# Exploring an antibody Fv interface with a DUF2283 protein

The target is a bacterial DUF2283 domain-containing protein.

Target sequence: MKVHYDEKSDAVYIRLDDKQKIIESKEVESGVILDFDVNGKVIGVEILNVKDRIGSDQLKELKFQVAN

Starting Fv, numbered sequentially along each chain: VH: QVQLQQSGPELVKPGVSVKISCKASGYIPSDSLSYWVKQRPGQGLEWIGWILPEYGVTKYNEKFKGKATLTADTSSSTASMQLSSLTSEDSAVYFCAREDDDVIVYWGQGTSVTVSS VL: DIVLTQSPASLAVSLGQRATISCRASESLLRRLENELNWYQQKPGQPPKLLIYRASNLESGIPARFSGSGSRTDFTLTINPVEADDVATYYCQQNDPNYVTFGSGTKLEIK

The two are predicted to dock like this:
Amino acid sequence: MKVHYDEKSDAVYIRLDDKQKIIESKEVESGVILDFDVNGKVIGVEILNVKDRIGSDQLKELKFQVAN
Amino acid sequence: QVQLQQSGPELVKPGVSVKISCKASGYIPSDSLSYWVKQRPGQGLEWIGWILPEYGVTKYNEKFKGKATLTADTSSSTASMQLSSLTSEDSAVYFCAREDDDVIVYWGQGTSVTVSS
Amino acid sequence: DIVLTQSPASLAVSLGQRATISCRASESLLRRLENELNWYQQKPGQPPKLLIYRASNLESGIPARFSGSGSRTDFTLTINPVEADDVATYYCQQNDPNYVTFGSGTKLEIK
Repeated sequence: MKVHYDEKSDAVYIRLDDKQKIIESKEVESGVILDFDVNGKVIGVEILNVKDRIGSDQLKELKFQVAN
Repeated sequence: QVQLQQSGPELVKPGVSVKISCKASGYIPSDSLSYWVKQRPGQGLEWIGWILPEYGVTKYNEKFKGKATLTADTSSSTASMQLSSLTSEDSAVYFCAREDDDVIVYWGQGTSVTVSS
Repeated sequence: DIVLTQSPASLAVSLGQRATISCRASESLLRRLENELNWYQQKPGQPPKLLIYRASNLESGIPARFSGSGSRTDFTLTINPVEADDVATYYCQQNDPNYVTFGSGTKLEIK
């Protein structure tokens, strides 16, 4: 899983599966796009206008935690 | 080196169907889409559709649904397009193309279809 | 559907000068952090030829006098300096996985 934030475009891209081809994309909410493979499986998530969603002060760090 | 070879020119009467083939040589990844593009004389490029040959999955420009049918045979590295119920509006050069990493890079030489009354 | 509007429709430029062709998209072409806009050259009787991919990347074998710039909805192809071999029609193109769109084309001539 890869997570990329591009400050210039203010967009996050989350790639869940690097090996599958994206053959369809669908905006499910304003600025939230799901990318699908041939089997209808979500393999990518695009989030636009990230600063409006989480504030610019919080864009410097991502914490990933496994919940138990 | 990837090369795309299209079938030869077609001169046909209105109402018939024609099938244009596109054979690839060289290495092409299994996830490379095969594209078809129309160009009428003196006019621009118009996307017809694509096929993902490994799965047979297709997408069509709505304008060409019912007109064009895309198929592929991976064992012979050949994509094909059938154009049905031809009219004078179908007279054009038709290109096949293949992508590399979601960018259309390789193009066939084009197939001229002329529909004469 | 995404519409690509090219301007100008035709352009006459002296040898050795700069040619600038613009392409405007009806919606942003920023997808998966890339500007998914490509530029093609087509000469009569020939298939299109890729010049620039993803807005600004020069395709292998294309002369460095071709360059691309822009982002989101506004893109530019620049030819500097223009040479006689550049007489052709130029197309912008996008192919986000749902649909493929070509611009209407810009004919370049030498004046």

All structures and effects described here are predictions from a structural model, plausible but not confirmed by experiment.

## The heavy-chain contacts with target V38 and K21

The first candidate, heavy-chain Y55F, is predicted to be neutral. This CDR-H2 residue rests against target V38 whether it is tyrosine or phenylalanine, which suggests that the hydroxyl adds little to a nonpolar contact. The starting design remains the current lead.

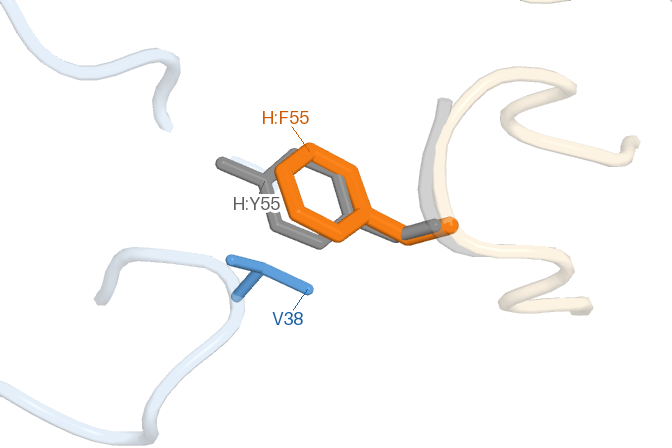
Heavy-chain Y55F beside target V38, with the old side chain in gray, the new one in orange and the target's residues in blue. The close-ups each come from a single predicted structure, whose polar contacts are dashed; the text follows the consensus of the predictions, so the two can differ.

Pairing heavy-chain L33W with light-chain D96N gives a candidate that underperforms in silico. In CDR-H1, the leucine lies against target K21, while tryptophan also reaches I22 and I23. In CDR-L3, asparagine gives up the aspartate's faint touch on target S25.

Elsewhere, heavy-chain D31 loses its backbone hydrogen bond to target K21, heavy-chain V57 leaves target V38, and light-chain R32 loses its salt bridge to target D35. The bulky indole may disturb the fit, though either substitution could be responsible.

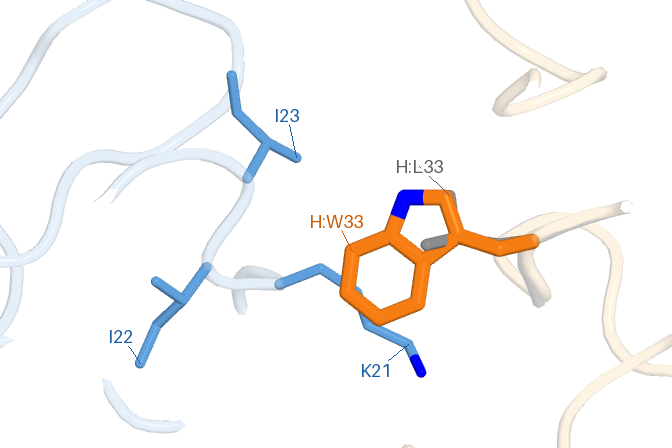
Heavy-chain L33W with target K21, I22 and I23.

## CDR-L1 and the first two heavy-chain loops

Heavy-chain L52H and light-chain L30Y together make no appreciable difference to the calculation, and neither is kept. The CDR-H2 leucine only grazes target K21 and I23, and histidine grazes I23 alone. In CDR-L1, tyrosine extends the leucine's contact with target S9 to D6 and A11 and hydrogen-bonds to D6. Neighboring losses may cancel that gain: light-chain R32 no longer packs against or forms a salt bridge with target E46, and light-chain L33 comes away from target D6.

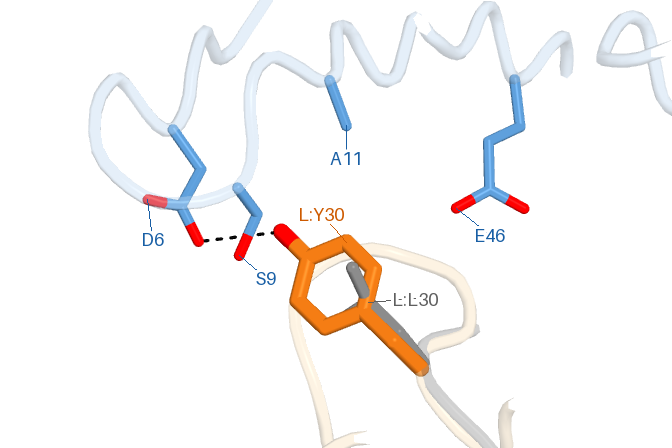
Light-chain L30Y with target D6, S9, A11 and E46.

Combining heavy-chain L33Y and Y55F is predicted to weaken binding. The new tyrosine keeps the leucine's contact with target K21, adds I23 and hydrogen-bonds to the backbone of I22, while the phenylalanine stays on target V38. Since heavy-chain Y55F is neutral alone, L33Y is the likelier cause. An aromatic ring may fit this site poorly, although the contacts themselves show no penalty.

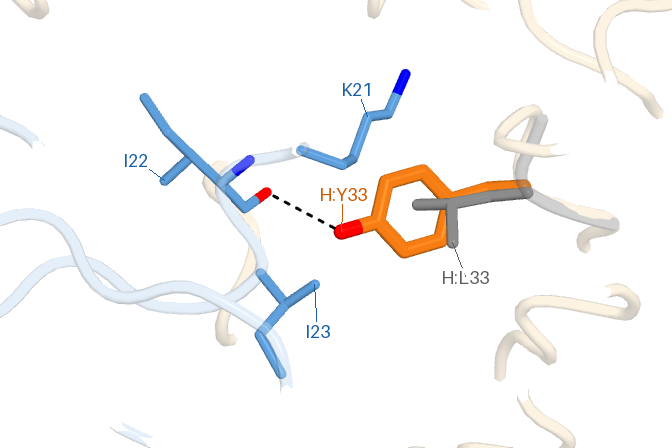
Heavy-chain L33Y with target K21, I22 and I23.

The next candidate, heavy-chain D31V with heavy-chain L52V, is disfavored by the calculation. In CDR-H1, valine still leans on target K21, but the backbone hydrogen bond made by the aspartate is gone. The CDR-H2 position remains marginal, brushing target I23 and V38 in place of K21 and I23. Losing a hydrogen bond and a negative charge beside a lysine is a plausible cost, but the two substitutions cannot be separated.

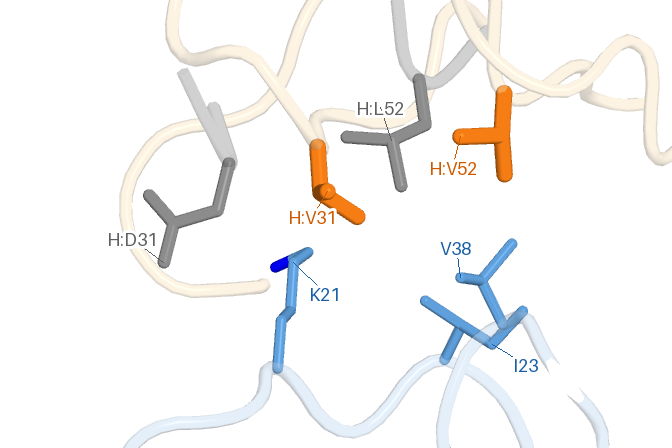
Heavy-chain D31V and L52V with target K21, I23 and V38.

With light-chain L30F and E36Q, both in CDR-L1, the design outperforms the current lead in silico. Phenylalanine sits against target S9 as leucine does, and neither glutamate nor glutamine holds a lasting target contact.

The differences appear elsewhere. Heavy-chain W50 settles onto target I23 and light-chain R31 onto target I33, while light-chain R32 loses its salt bridges to target D35 and E46. Added packing against two isoleucines may outweigh those charge pairs. Both substitutions are carried forward, with the credit shared.

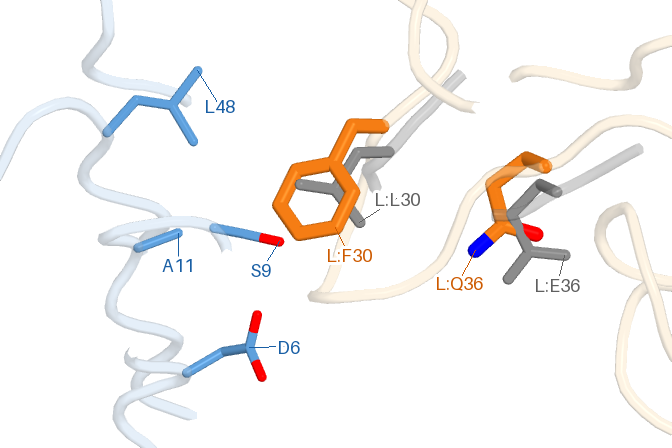
Light-chain L30F and E36Q with target D6, S9, A11 and L48.

## Charges around target K21, and the light-chain loops

Adding heavy-chain S30T and L33R is predicted to be neutral, so the current lead stands. Neither serine nor threonine engages the target steadily. Arginine preserves the leucine's packing against target K21 and adds a hydrogen bond to the backbone of target I22, but it also brings a positive charge close to the lysine. The bond and the repulsion may roughly balance.

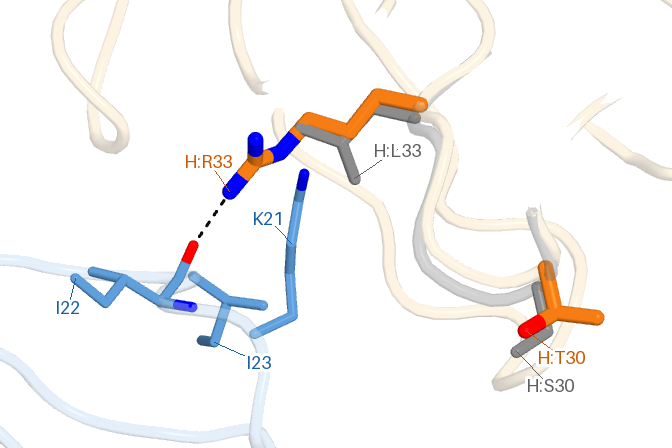
Heavy-chain L33R and S30T with target K21, I22 and I23.

Heavy-chain E99R combined with light-chain F30Q is predicted to be deleterious. The CDR-H3 glutamate forms a salt bridge with target K21, which arginine exchanges for a hydrogen bond to the target I22 backbone. The lysine also loses its salt bridge with heavy-chain D102, its hydrogen bond with heavy-chain D31 and its packing with heavy-chain L33. Glutamine, meanwhile, only skims target S9, where phenylalanine packs.

New contacts from heavy-chain L52 to target I23 and V38, and from light-chain N98 to target E24, do not compensate. Disruption around the lysine is a likely explanation, though the missing ring may contribute.

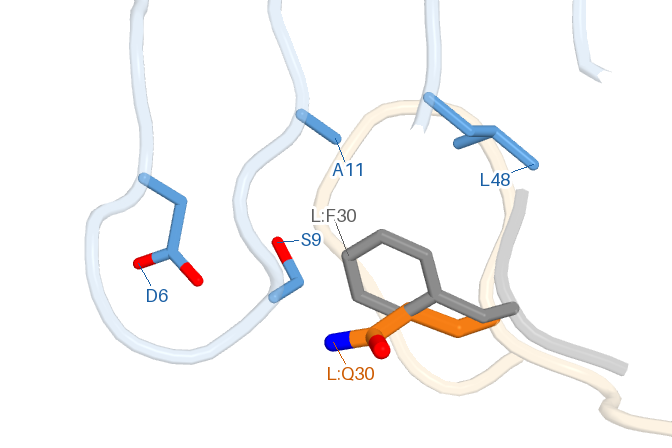
Light-chain F30Q with target D6, S9, A11 and L48.

On its own, heavy-chain L33R performs on a par with the current lead in silico and is not adopted. Arginine again lies along target K21, as leucine does, and bonds to the target I22 backbone at the price of adjacent like charges. The match with the earlier pair suggests that heavy-chain S30T masks nothing.

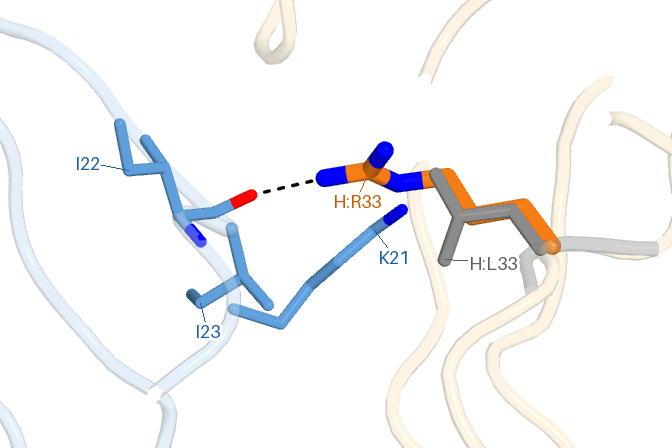
Heavy-chain L33R with target K21, I22 and I23.

Light-chain E59Q leaves predicted binding essentially unchanged and is not kept. This CDR-L2 position has no stable contact with the target in either form, so its charge appears to matter little.

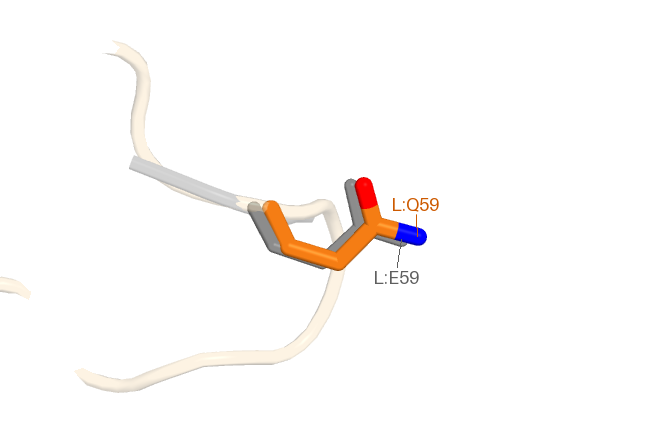
Light-chain E59Q, with no target residue near enough to draw.

Heavy-chain L33R together with light-chain D96I is predicted to strengthen binding. The arginine again retains the contact with target K21 and adds its bond to the target I22 backbone. In CDR-L3, an aspartate with no steady contact in the current lead becomes an isoleucine that just reaches target S25.

CDR-L1 also rearranges. Light-chain R32 gains packing and a salt bridge with target D35, and light-chain L33 gains a backbone hydrogen bond to target E46. Light-chain R31 gives up salt bridges to those same two acids, and light-chain P97 leaves target E24.

Because heavy-chain L33R is neutral alone, the isoleucine appears to make the difference, perhaps by shaping the light-chain loops, though it may need the arginine to do so. Both enter the current lead.

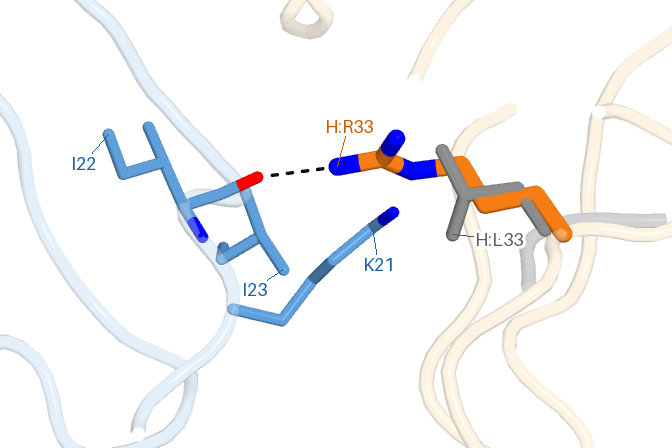
Heavy-chain L33R alongside target K21, I22 and I23.

A candidate carrying heavy-chain D31E and E99N underperforms by a wide margin in silico. The new CDR-H1 glutamate stays against target K21 and trades the aspartate's backbone hydrogen bond for a salt bridge. In CDR-H3, asparagine makes no lasting contact, and the salt bridges from both heavy-chain E99 and D102 to the lysine disappear. Light-chain R32 also stops packing against target D35.

Even with the repulsion from heavy-chain R33 relieved, one new salt bridge seems a poor replacement for the CDR-H3 pair.

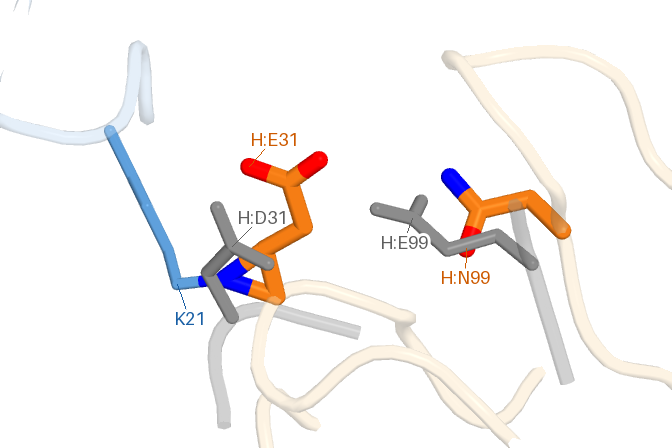
Heavy-chain D31E and E99N with target K21.

Heavy-chain D102K plus light-chain R31N is strongly disfavored by the calculation. In the current lead, the aspartate forms a salt bridge with target K21, while the arginine hydrogen-bonds to target S25 and rests on target I33. The model cannot place this candidate reliably, so its new contacts are unknown. Two facing lysines would be expected to repel, but shortening the CDR-L1 side chain could matter too.

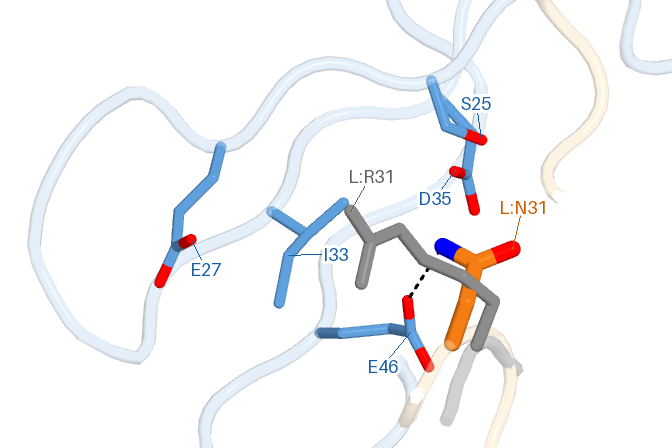
Light-chain R31N with target S25, E27, I33, D35 and E46.

The pairing of heavy-chain R33T and K59R is predicted to weaken binding. In CDR-H2, arginine preserves the lysine's salt bridge to target E24. In CDR-H1, threonine removes the like charge but hardly reaches target K21 and drops the bond to the target I22 backbone.

Light-chain P97 regains target E24, but heavy-chain D31 loses packing with target K21, light-chain R31 its bond to target S25, and light-chain R32 its packing with target D35. Threonine may simply be too short, although it is not tested alone.

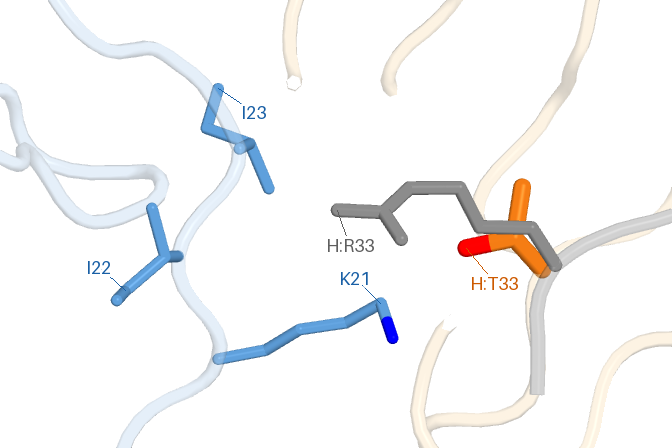
Heavy-chain R33T with target K21, I22 and I23.

## Within CDR-L3

Light-chain Y99G is predicted to be beneficial and joins the current lead. Neither tyrosine nor glycine contacts the target consistently, and light-chain R32 loses its salt bridge with target D35, so the contacts do not explain the gain. Removing a large ring might let the loop settle more comfortably.

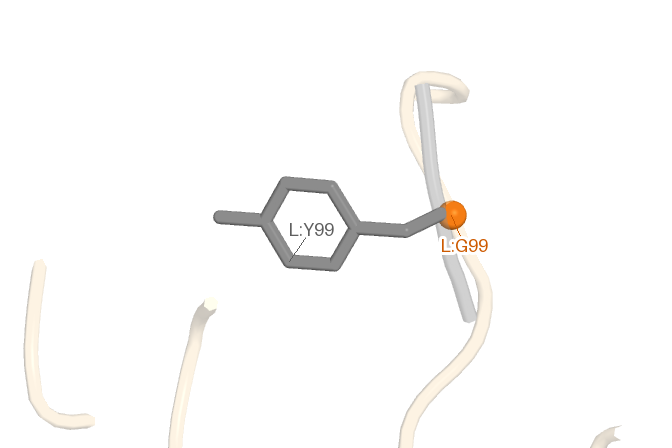
Light-chain Y99G, with no target residue near enough to draw.

Light-chain I96G is predicted to be strongly deleterious. Glycine loses only a glancing contact with target S25, but the effects spread to CDR-L1. Light-chain F30 comes off target A11 and L48, light-chain R32 stops packing against target D35, and light-chain R31 recovers its salt bridges to target D35 and E46. This partly reverses the rearrangement that accompanies the isoleucine, suggesting that its branched, nonpolar side chain supports the neighboring loop.

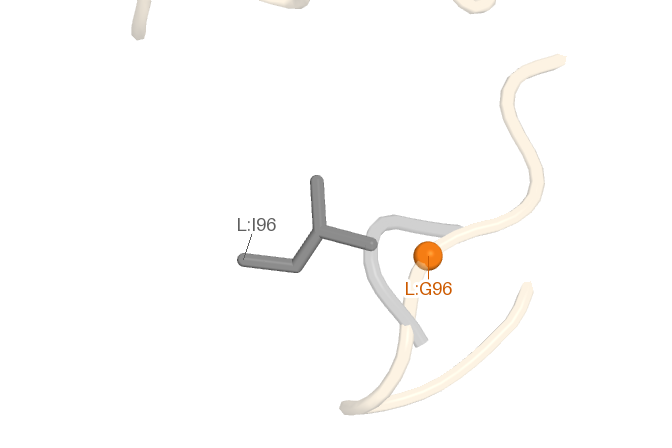
Light-chain I96G, with no target residue near enough to draw.

## The interface as a whole

The best design overall carries heavy-chain L33R and light-chain L30F, E36Q, D96I and Y99G. It far outperforms the starting design in silico, and its interface is modelled with confidence.

Final sequence: VH: QVQLQQSGPELVKPGVSVKISCKASGYIPSDSRSYWVKQRPGQGLEWIGWILPEYGVTKYNEKFKGKATLTADTSSSTASMQLSSLTSEDSAVYFCAREDDDVIVYWGQGTSVTVSS VL: DIVLTQSPASLAVSLGQRATISCRASESLFRRLENQLNWYQQKPGQPPKLLIYRASNLESGIPARFSGSGSRTDFTLTINPVEADDVATYYCQQNIPNGVTFGSGTKLEIK

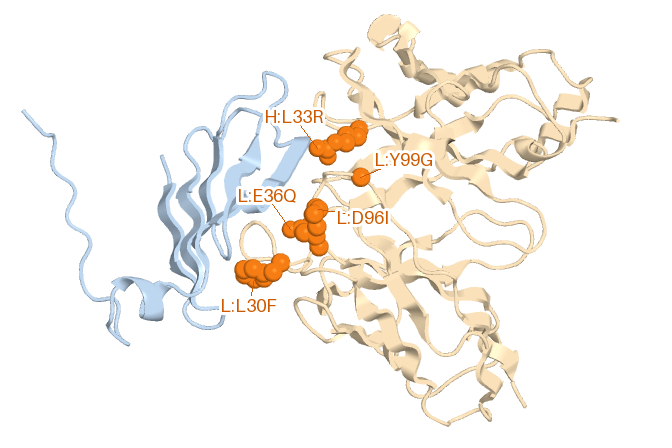
The final complex, with the target in pale blue, the binder in pale orange and side chains that differ from the start as orange spheres.

The predictions favor an acidic site for target K21, with salt bridges from heavy-chain E99 and D102 and a backbone hydrogen bond from heavy-chain D31. Heavy-chain position 33 suits leucine or arginine, both nonaromatic and long enough to lie against the lysine. Hydrophobic side chains flank this site: heavy-chain W50 on target I23, and heavy-chain V57 with tyrosine or phenylalanine at position 55 on target V38.

The favored light chain relies largely on packing. Light-chain F30 covers target S9, A11 and L48, while light-chain L33 covers target H4, D6, A11 and Y13. Light-chain R32 lies against target Y13, I22 and D35, and light-chain P97 spans target I22 to E24. Behind these contacts, the calculation prefers isoleucine at light-chain position 96 and glycine at 99.

The predictions argue against glycine at light-chain position 96. Less directly, since the evidence comes from paired substitutions, they also disfavor removing or reversing the negative charges around target K21, and placing an aromatic or short side chain at heavy-chain position 33.